# A nanobody against a DUF3892 domain-containing protein

The target is a DUF3892 domain-containing protein from Nannocystis pusilla.

Target sequence: MTTEFWISHVDHETRTDGSKGGIERVCAWKHDVAARKLTDKKSYTRAQVVALLQAIDLGTRARLNVFYTTTLNETTSTWDRGAEVVLTRDGKYITTTPTDTTRDNLDELPKCDC

Starting nanobody, numbered sequentially along the chain: QVQLVESGGGLVQPGGSLRLSCAASGFTFRYYIMGWFRQDPGKEREFVAALSPTGVRTAYADSVKGRFTISRDNAKNTLYLQMNNPKPEDTAVYYCARTSHLSVIRDPKDYDYWGQGTQVTVSS

Here is the predicted structure of the unmutated complex.
Amino acid sequence: MTTEFWISHVDHETRTDGSKGGIERVCAWKHDVAARKLTDKKSYTRAQVVALLQAIDLGTRARLNVFYTTTLNETTSTWDRGAEVVLTRDGKYITTTPTDTTRDNLDELPKCDC
Amino acid sequence: QVQLVESGGGLVQPGGSLRLSCAASGFTFRYYIMGWFRQDPGKEREFVAALSPTGVRTAYADSVKGRFTISRDNAKNTLYLQMNNPKPEDTAVYYCARTSHLSVIRDPKDYDYWGQGTQVTVSS
Repeated sequence: MTTEFWISHVDHETRTDGSKGGIERVCAWKHDVAARKLTDKKSYTRAQVVALLQAIDLGTRARLNVFYTTTLNETTSTWDRGAEVVLTRDGKYITTTPTDTTRDNLDELPKCDC
Repeated sequence: QVQLVESGGGLVQPGGSLRLSCAASGFTFRYYIMGWFRQDPGKEREFVAALSPTGVRTAYADSVKGRFTISRDNAKNTLYLQMNNPKPEDTAVYYCARTSHLSVIRDPKDYDYWGQGTQVTVSS
């Protein structure tokens, strides 16, 4: 069974010139699909997320983990699932396909609170 | 460190009113569903009310509907329970609790942090 995580917050590296670097850490919930709940909000380093995205079942070769973005919808008071988070081509960073909504843009998520 | 601190308990006459407060710290309050529970000595904690992160969605135990109102002030990181027309059976220790669930939920096992409680006594 694939474990589903929802990233609600990110922290970026700060480059030496003060500009925003790559994502160094995320805060993610575990989504229990059957129970319809988000649990176990934890902080993960980029390296930990990369390792989880690369993990496969050795027998089936299926991916063991999937990550999505999420944001709190202020109108409905619900956590909305956003875009799937994937590895960059070099396998060292994480990204999403940018859209017009902040929910779907990993880099635009608020700073970690955990 | 997550902290929830209840206040506002005390003695109230039937038909009167009382407002409980829960001050939250150590987490981003507005992101979480919050609930109120109560407990009589020797019994399990009983669901009273729950409120979605922005206050739009609520759930109440049948025994308190129409009498109690749950609310929150996200700017002050405070959860409230307005207790109108209390009855002697509302006498209990009242607890504030936090859950990470996607929807309001009633089972105390699904709440991950709890306050120390505040006593409410409704005189006969």

All structures and shifts in binding described here are computed predictions, not measurements.

## Across the three binding loops

The starting nanobody has no reliably modelled pose, so its residues have no known partners. What happens when it receives p.Tyr32Trp in CDR1, p.Ser52Lys in CDR2 and p.Asp110Leu in CDR3?

Result: Predicted affinity is lower. The pose remains uncertain, and no single change can be blamed. The starting sequence stays as the working design.

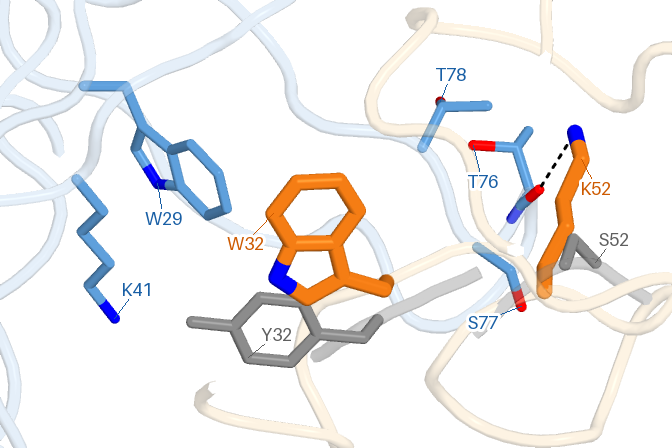
Binder p.Ser52Lys and p.Tyr32Trp with target Trp29, Lys41 and Thr76 to Thr78; close-ups show old side chains in gray, new ones in orange and target residues in blue. In every panel, a dashed line is a polar contact in that particular model; a bond that most other predictions lack is treated as absent in the text.

How does p.Leu102Phe, an aromatic replacement in CDR3, fare?

Result: The mutant has lower predicted affinity. Without a dependable pose, contacts cannot say why.

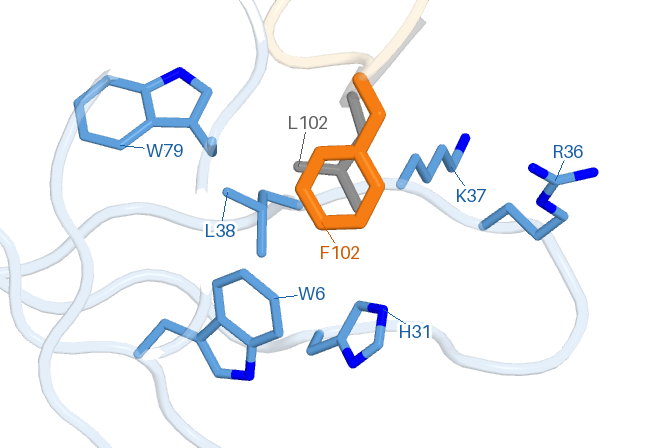
Binder p.Leu102Phe with target residues including His31, Arg36, Leu38 and Trp79.

What does p.Ser52Leu do by making a small, polar CDR2 residue larger and hydrophobic?

Result: It lowers predicted affinity, and the nanobody's placement is still unresolved.

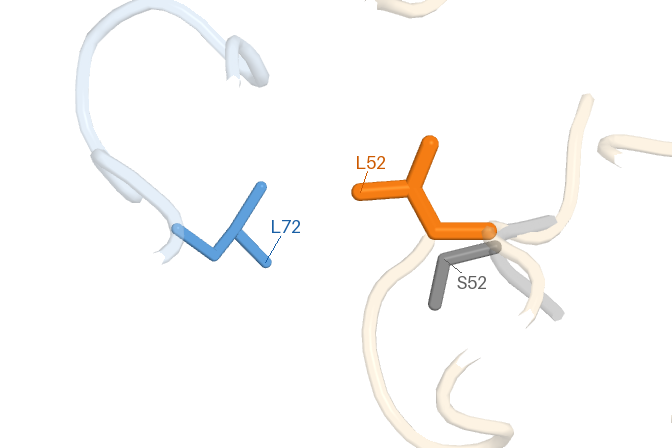
Binder p.Ser52Leu with target Leu72, the old binder laid onto the new pose.

Glycine allows backbone angles that proline forbids. What follows from p.Gly55Pro in CDR2?

Result: Predicted affinity falls. The loop may need glycine's freedom, though there is no trustworthy complex to check this against.

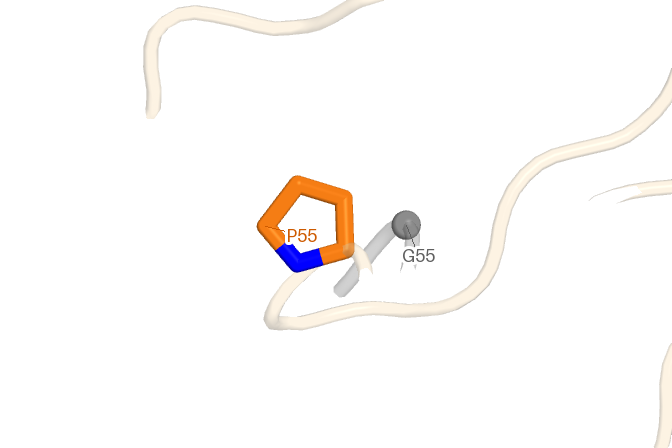
Binder p.Gly55Pro, with no target residue near enough to draw.

What is the joint effect of p.Tyr31Trp in CDR1, p.Thr54Ala in CDR2 and p.Asp110Glu in CDR3?

Result: Together they give lower predicted affinity, again with no settled binding mode.

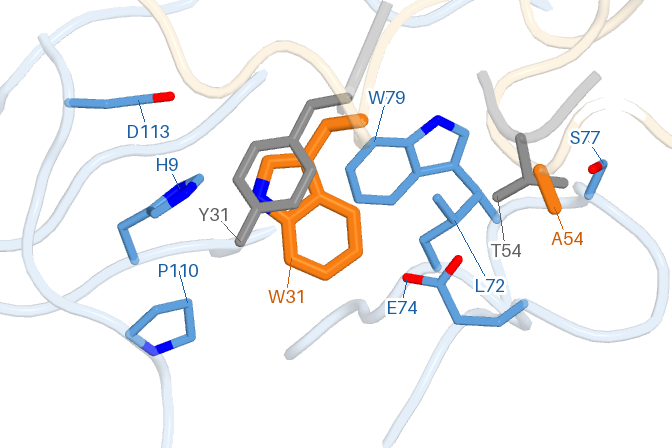
Binder p.Tyr31Trp and p.Thr54Ala with target residues including His9, Leu72, Ser77 and Trp79.

Suppose CDR2 becomes more hydrophobic through p.Ser52Pro, p.Val56Leu and p.Arg57Phe. How does this mutant compare?

Result: Its predicted affinity is lower, and the added nonpolar surface yields no clear pose.

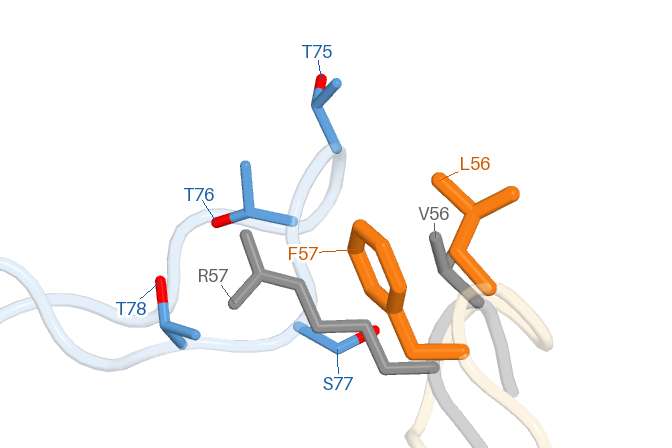
Binder p.Val56Leu and p.Arg57Phe with target Thr75, Thr76, Ser77 and Thr78.

What about p.Tyr31Met and p.Tyr32Glu in CDR1, combined with p.Pro53Ile in CDR2?

Result: Predicted affinity is lower here too, with no reliable contacts to explain it. The working design is still the starting sequence.

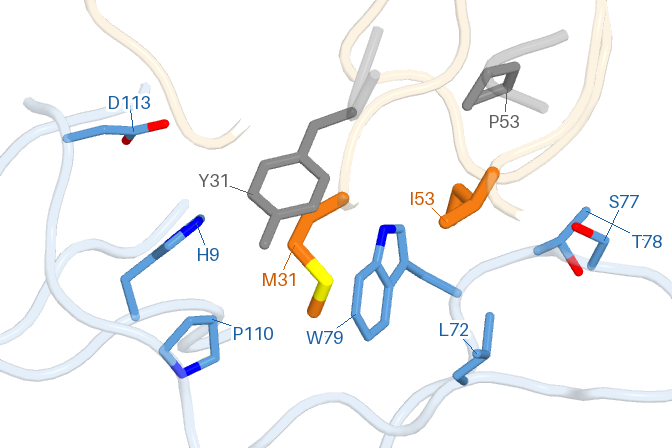
Binder p.Tyr31Met and p.Pro53Ile with target residues including His9, Leu72, Ser77 and Trp79.

## CDR1 positions 30 and 31

Binder Tyr31 has no established contacts. What happens when p.Tyr31Glu replaces its ring with a flexible acid?

Result: Predicted affinity is much higher, a well-defined pose appears, and this mutant becomes the working design. Binder Glu31 forms a salt bridge with target Lys41 and a hydrogen bond to target His9. It also packs against target Trp79 and makes a backbone hydrogen bond with it.

Glutamate probably suits this site because its methylene groups can lie against the tryptophan while its carboxylate reaches the polar partners. That appears to outweigh the like charge of target Asp113 nearby.

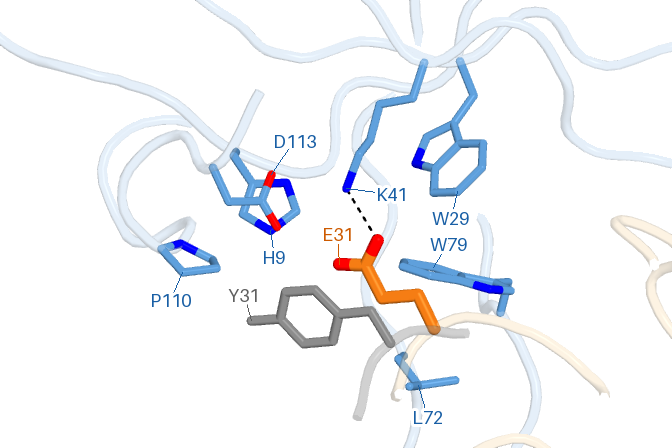
Binder p.Tyr31Glu with target residues including His9, Lys41, Trp79 and Asp113.

Next door, binder Arg30 only grazes target Leu72. What comes of p.Arg30Lys, which keeps the positive charge?

Result: Predicted affinity drops, so arginine stays. Lysine grazes the same leucine, while binder Val56 loses its packing against target Ser77. The effect may be indirect, since the contacts at position 30 do not explain it.

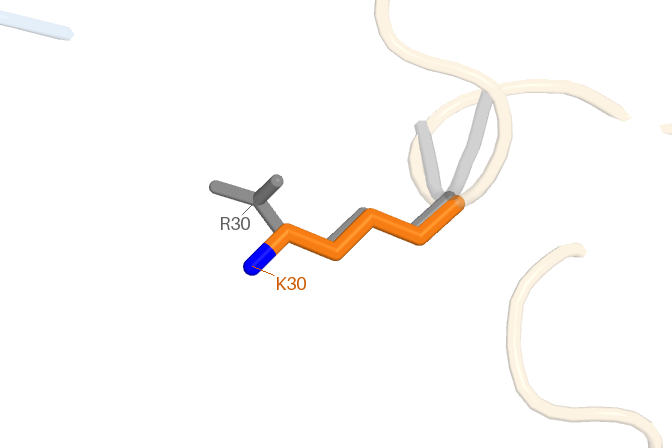
Binder p.Arg30Lys, with no target residue within drawing range.

Binder Glu31 touches target His9, Lys41 and Trp79. How does p.Glu31Asp, shorter by one methylene, compare?

Result: The mutant's predicted affinity is much lower. Aspartate keeps the salt bridge and both Trp79 contacts, and packs against target Trp29, but loses the His9 hydrogen bond. Elsewhere, binder Val56 leaves target Ser77 and binder Leu102 leaves target Trp79. New packing by binder Thr28 and Thr54 does not compensate.

Charge alone is evidently not enough. The shorter acid may force the nanobody to shift to reach target Lys41, disturbing the other loops.

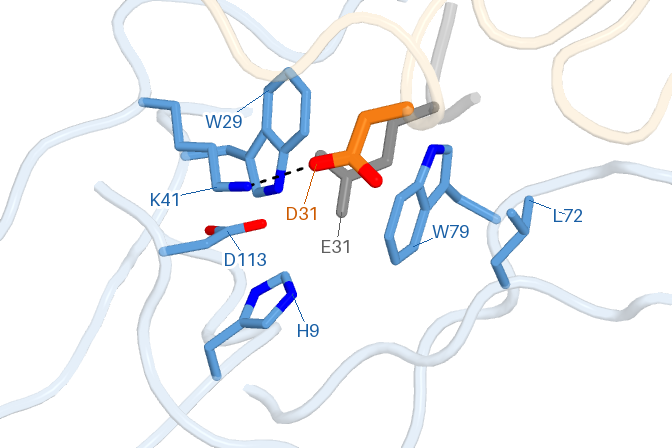
Binder p.Glu31Asp with target residues including His9, Trp29, Lys41 and Trp79.

## CDR3 and CDR1

Binder Ile105, in CDR3, makes no lasting contact with the target. What does trimming it with p.Ile105Val do?

Result: Predicted affinity is higher, and Val105 joins Glu31 in the working design. Valine makes no persistent target contact either, so the interface offers no direct explanation. It might help CDR3 settle into its bound shape.

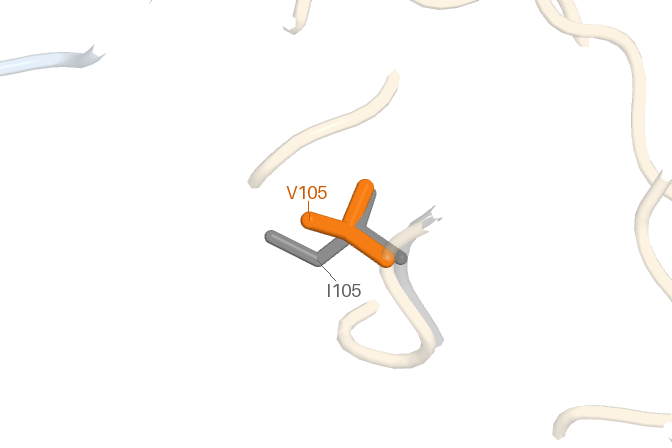
Binder p.Ile105Val, with no target residue close enough to show.

In this working design, binder Glu31 packs against target Trp29 as well as keeping its earlier partners. How does p.Glu31Asp fare here?

Result: Once more, predicted affinity is much lower. The His9 hydrogen bond disappears although the salt bridge survives. Binder Leu102 again loses target Trp79, and binder Ser100 stops packing against target Lys37, while binder Thr28 gains packing on target Asp113. The repeat supports the inference that glutamate's length helps seat the wider interface.

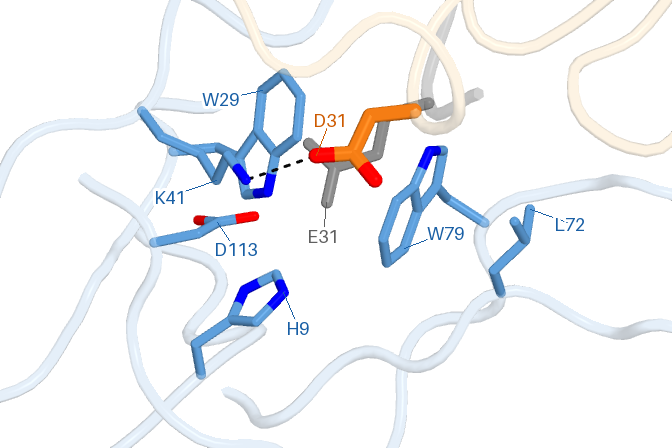
Binder p.Glu31Asp in the Val105 background, with target residues including His9, Trp29, Lys41 and Trp79.

## CDR2 and the other loops

Binder Pro53 packs against target Leu72 and Ser77. Binder Thr54 packs against both of these and target Glu74, and bonds to Ser77 through side chain and backbone. Binder Lys109, in CDR3, has no regular partner. What do p.Pro53Met, p.Thr54Phe and p.Lys109Glu do together?

Result: They raise predicted affinity, and all three enter the working design. Met53 keeps proline's contacts and also reaches target Thr78. Phe54 retains the packing on target Leu72 and Glu74, but its only remaining link to Ser77 is the backbone hydrogen bond. Glu109 just brushes target Lys37. Binder Val56 gains packing on target Thr76, and binder Ser100 loses its packing on Lys37.

Larger nonpolar side chains may cover the surface around target Leu72 better, and an acid should suit the neighborhood of target Lys37 better than another lysine. Their separate contributions are unknown.

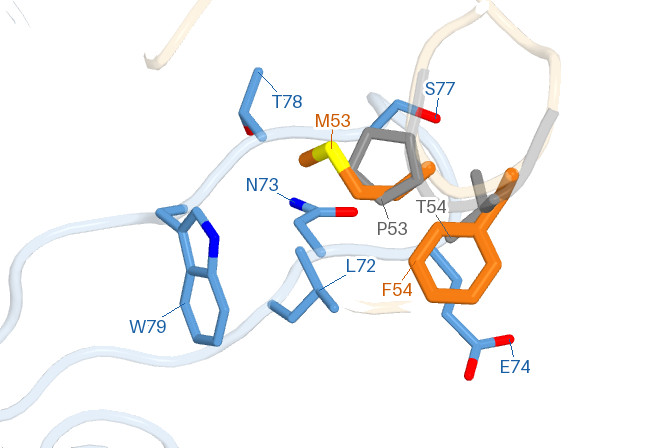
Binder p.Thr54Phe and p.Pro53Met with target residues including Leu72, Glu74, Ser77 and Thr78.

Binder Ser52 hydrogen-bonds to target Ser77, and binder Asp110 has a backbone hydrogen bond with target Lys37. Binder Leu102 pairs its backbone with that of target Arg36 and packs against target Arg36, Leu38 and Trp79. What follows from p.Ser52Phe, p.Leu102Tyr and p.Asp110Thr?

Result: Predicted affinity falls steeply, and the pose is no longer reliable. Aromatic rings may crowd sites that fit serine and leucine, and removing the acid near a target lysine may add to the cost. The mutant cannot separate these possibilities.

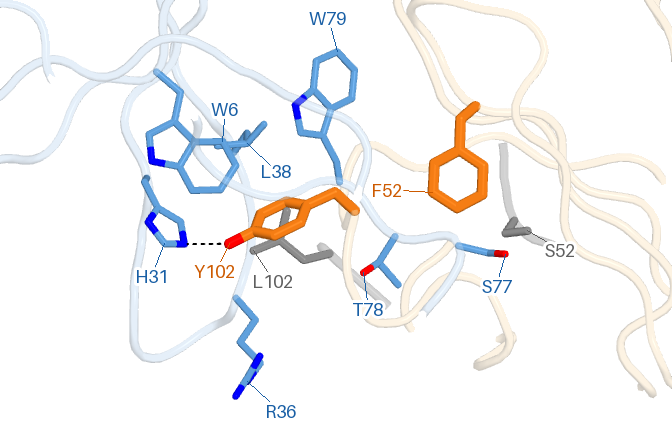
Binder p.Leu102Tyr and p.Ser52Phe with target residues including Arg36, Leu38, Ser77 and Trp79.

Binder Thr28, in CDR1, hydrogen-bonds to target Asp113. Binder Met53 lies against target Leu72, Ser77 and Thr78, and binder Leu102 against target Arg36, Leu38 and Trp79. How does a mutant with p.Thr28Tyr, p.Met53Ser and p.Leu102Met perform?

Result: Its predicted affinity is much lower. Tyr28 packs against target His9 and Asp113 and bonds to the backbone of target Lys111, but Ser53 hardly reaches Leu72 and Ser77. Met102 packs against target Lys37, Leu38 and Trp79 without the backbone bond to Arg36. Binder Ser100 also loses its hydrogen bonds to target Leu38.

Thinner CDR2 packing and broken CDR3 backbone pairing probably outweigh the new contacts, though no change is tested alone.

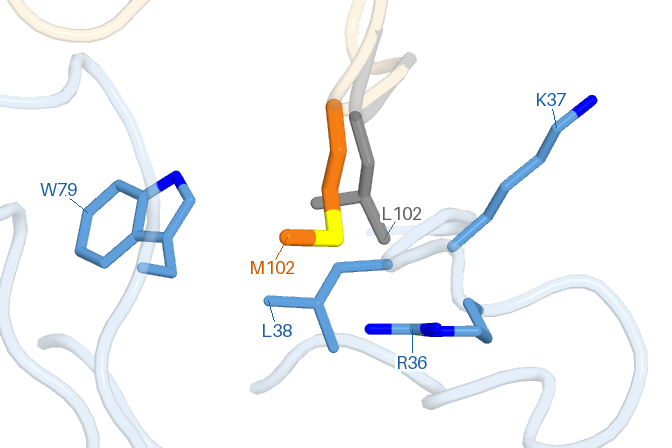
Binder p.Leu102Met with target Arg36, Lys37, Leu38 and Trp79, the old binder laid onto the new pose.

## CDR1 position 28 and the CDR3 contact face

What happens when p.Thr28Ala removes the hydroxyl that bonds to target Asp113?

Result: Predicted affinity is about the same, and the working design keeps threonine. Alanine only skims target Lys41 and Asp113, and binder Glu31 loses its packing on target Trp29. The hydrogen bond seems to add little, perhaps because water can replace it.

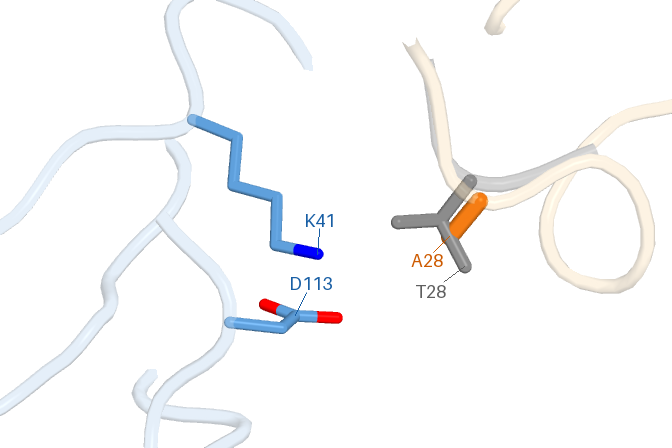
Binder p.Thr28Ala with target Lys41 and Asp113.

Binder Ser100 hydrogen-bonds to the backbone of target Leu38 through both its own backbone and its hydroxyl. What is the effect of p.Ser100Arg?

Result: A large drop in predicted affinity follows. Arginine keeps the backbone pairing and packs against target Leu38 and Thr39, but the side-chain hydrogen bond is gone. Binder Glu31 also loses target Trp29. A long cation is probably a poor substitute for a small hydroxyl beside a stretch that carries target Arg36, Lys37 and Lys41.

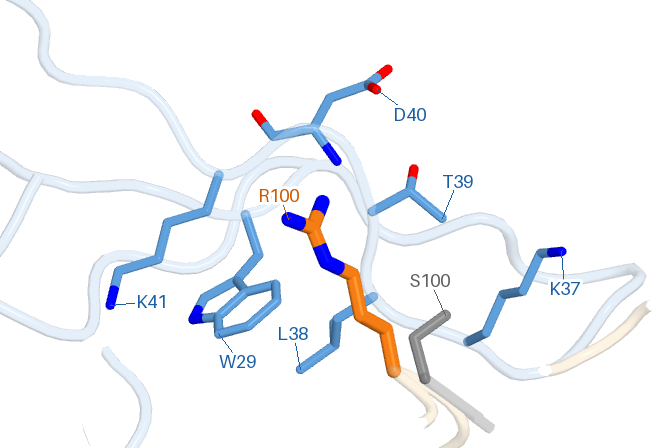
Binder p.Ser100Arg with target Trp29 and Lys37 through Lys41.

Binder Arg57, in CDR2, lightly touches target Thr76. Binder Leu102 sits against target Arg36, Leu38 and Trp79, and binder Asp110 bonds to target Lys37. What do p.Arg57Phe, p.Leu102Ile and p.Asp110Thr produce?

Result: Predicted affinity is much lower, and the pose becomes uncertain. Isoleucine branches closer to the backbone than leucine and may fit badly. However, both mutants carrying p.Asp110Thr lose their pose, so that change is also a suspect.

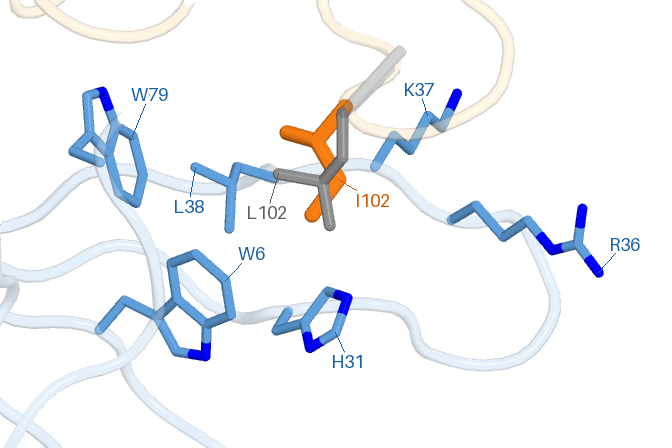
Binder p.Leu102Ile with target residues including Arg36, Lys37, Leu38 and Trp79.

## What this target wants from a binder

The best design carries p.Tyr31Glu, p.Pro53Met, p.Thr54Phe, p.Ile105Val and p.Lys109Glu. Its predicted affinity is much higher than that of the start, and its interface is modelled with confidence.

Best design: QVQLVESGGGLVQPGGSLRLSCAASGFTFREYIMGWFRQDPGKEREFVAALSMFGVRTAYADSVKGRFTISRDNAKNTLYLQMNNPKPEDTAVYYCARTSHLSVVRDPEDYDYWGQGTQVTVSS

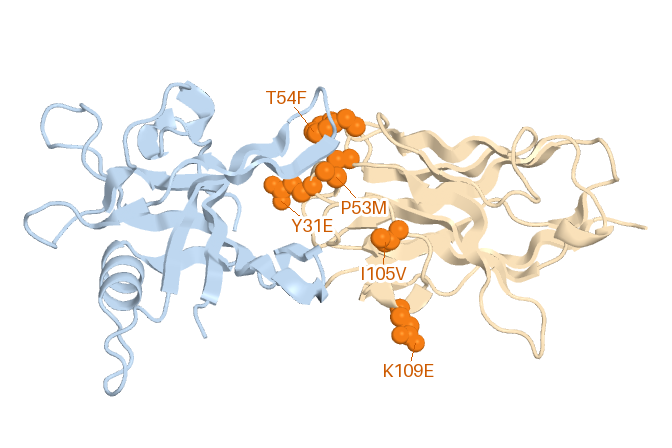
The whole final complex, with the target pale blue, the binder pale orange and side chains that differ from the start as orange spheres.

In CDR1, the predictions favor glutamate at position 31, pairing with target Lys41 and packing against target Trp29 and Trp79. Its earlier His9 bond is not among the final contacts, so that bond may not be essential. Binder Arg30, preferred over lysine, now forms a salt bridge with target Glu74, and binder Tyr32 rests on target Trp29. Position 28 tolerates alanine.

In CDR2, they favor nonpolar cover from Met53, Phe54 and Val56 over target Leu72, Glu74 and Thr76 to Thr78, with the small binder Ser52 hydrogen-bonding to target Ser77.

In CDR3, they favor backbone pairing with the target strand that carries Arg36 to Leu38. Binder Ser100 supplies a small hydroxyl, and Leu102 packs against target Leu38 and Trp79. Binder His101 bonds to the backbone of target Ala35, and binder Asp110 bonds to target Lys37. Valine is preferred to isoleucine at position 105 despite making no steady contact.

The predictions argue most clearly against aspartate at binder position 31 and arginine at 100. Every mutant that replaces binder Ser52, Leu102 or Asp110 also has lower predicted affinity, though most carry other changes too, so keeping those residues is the cautious choice.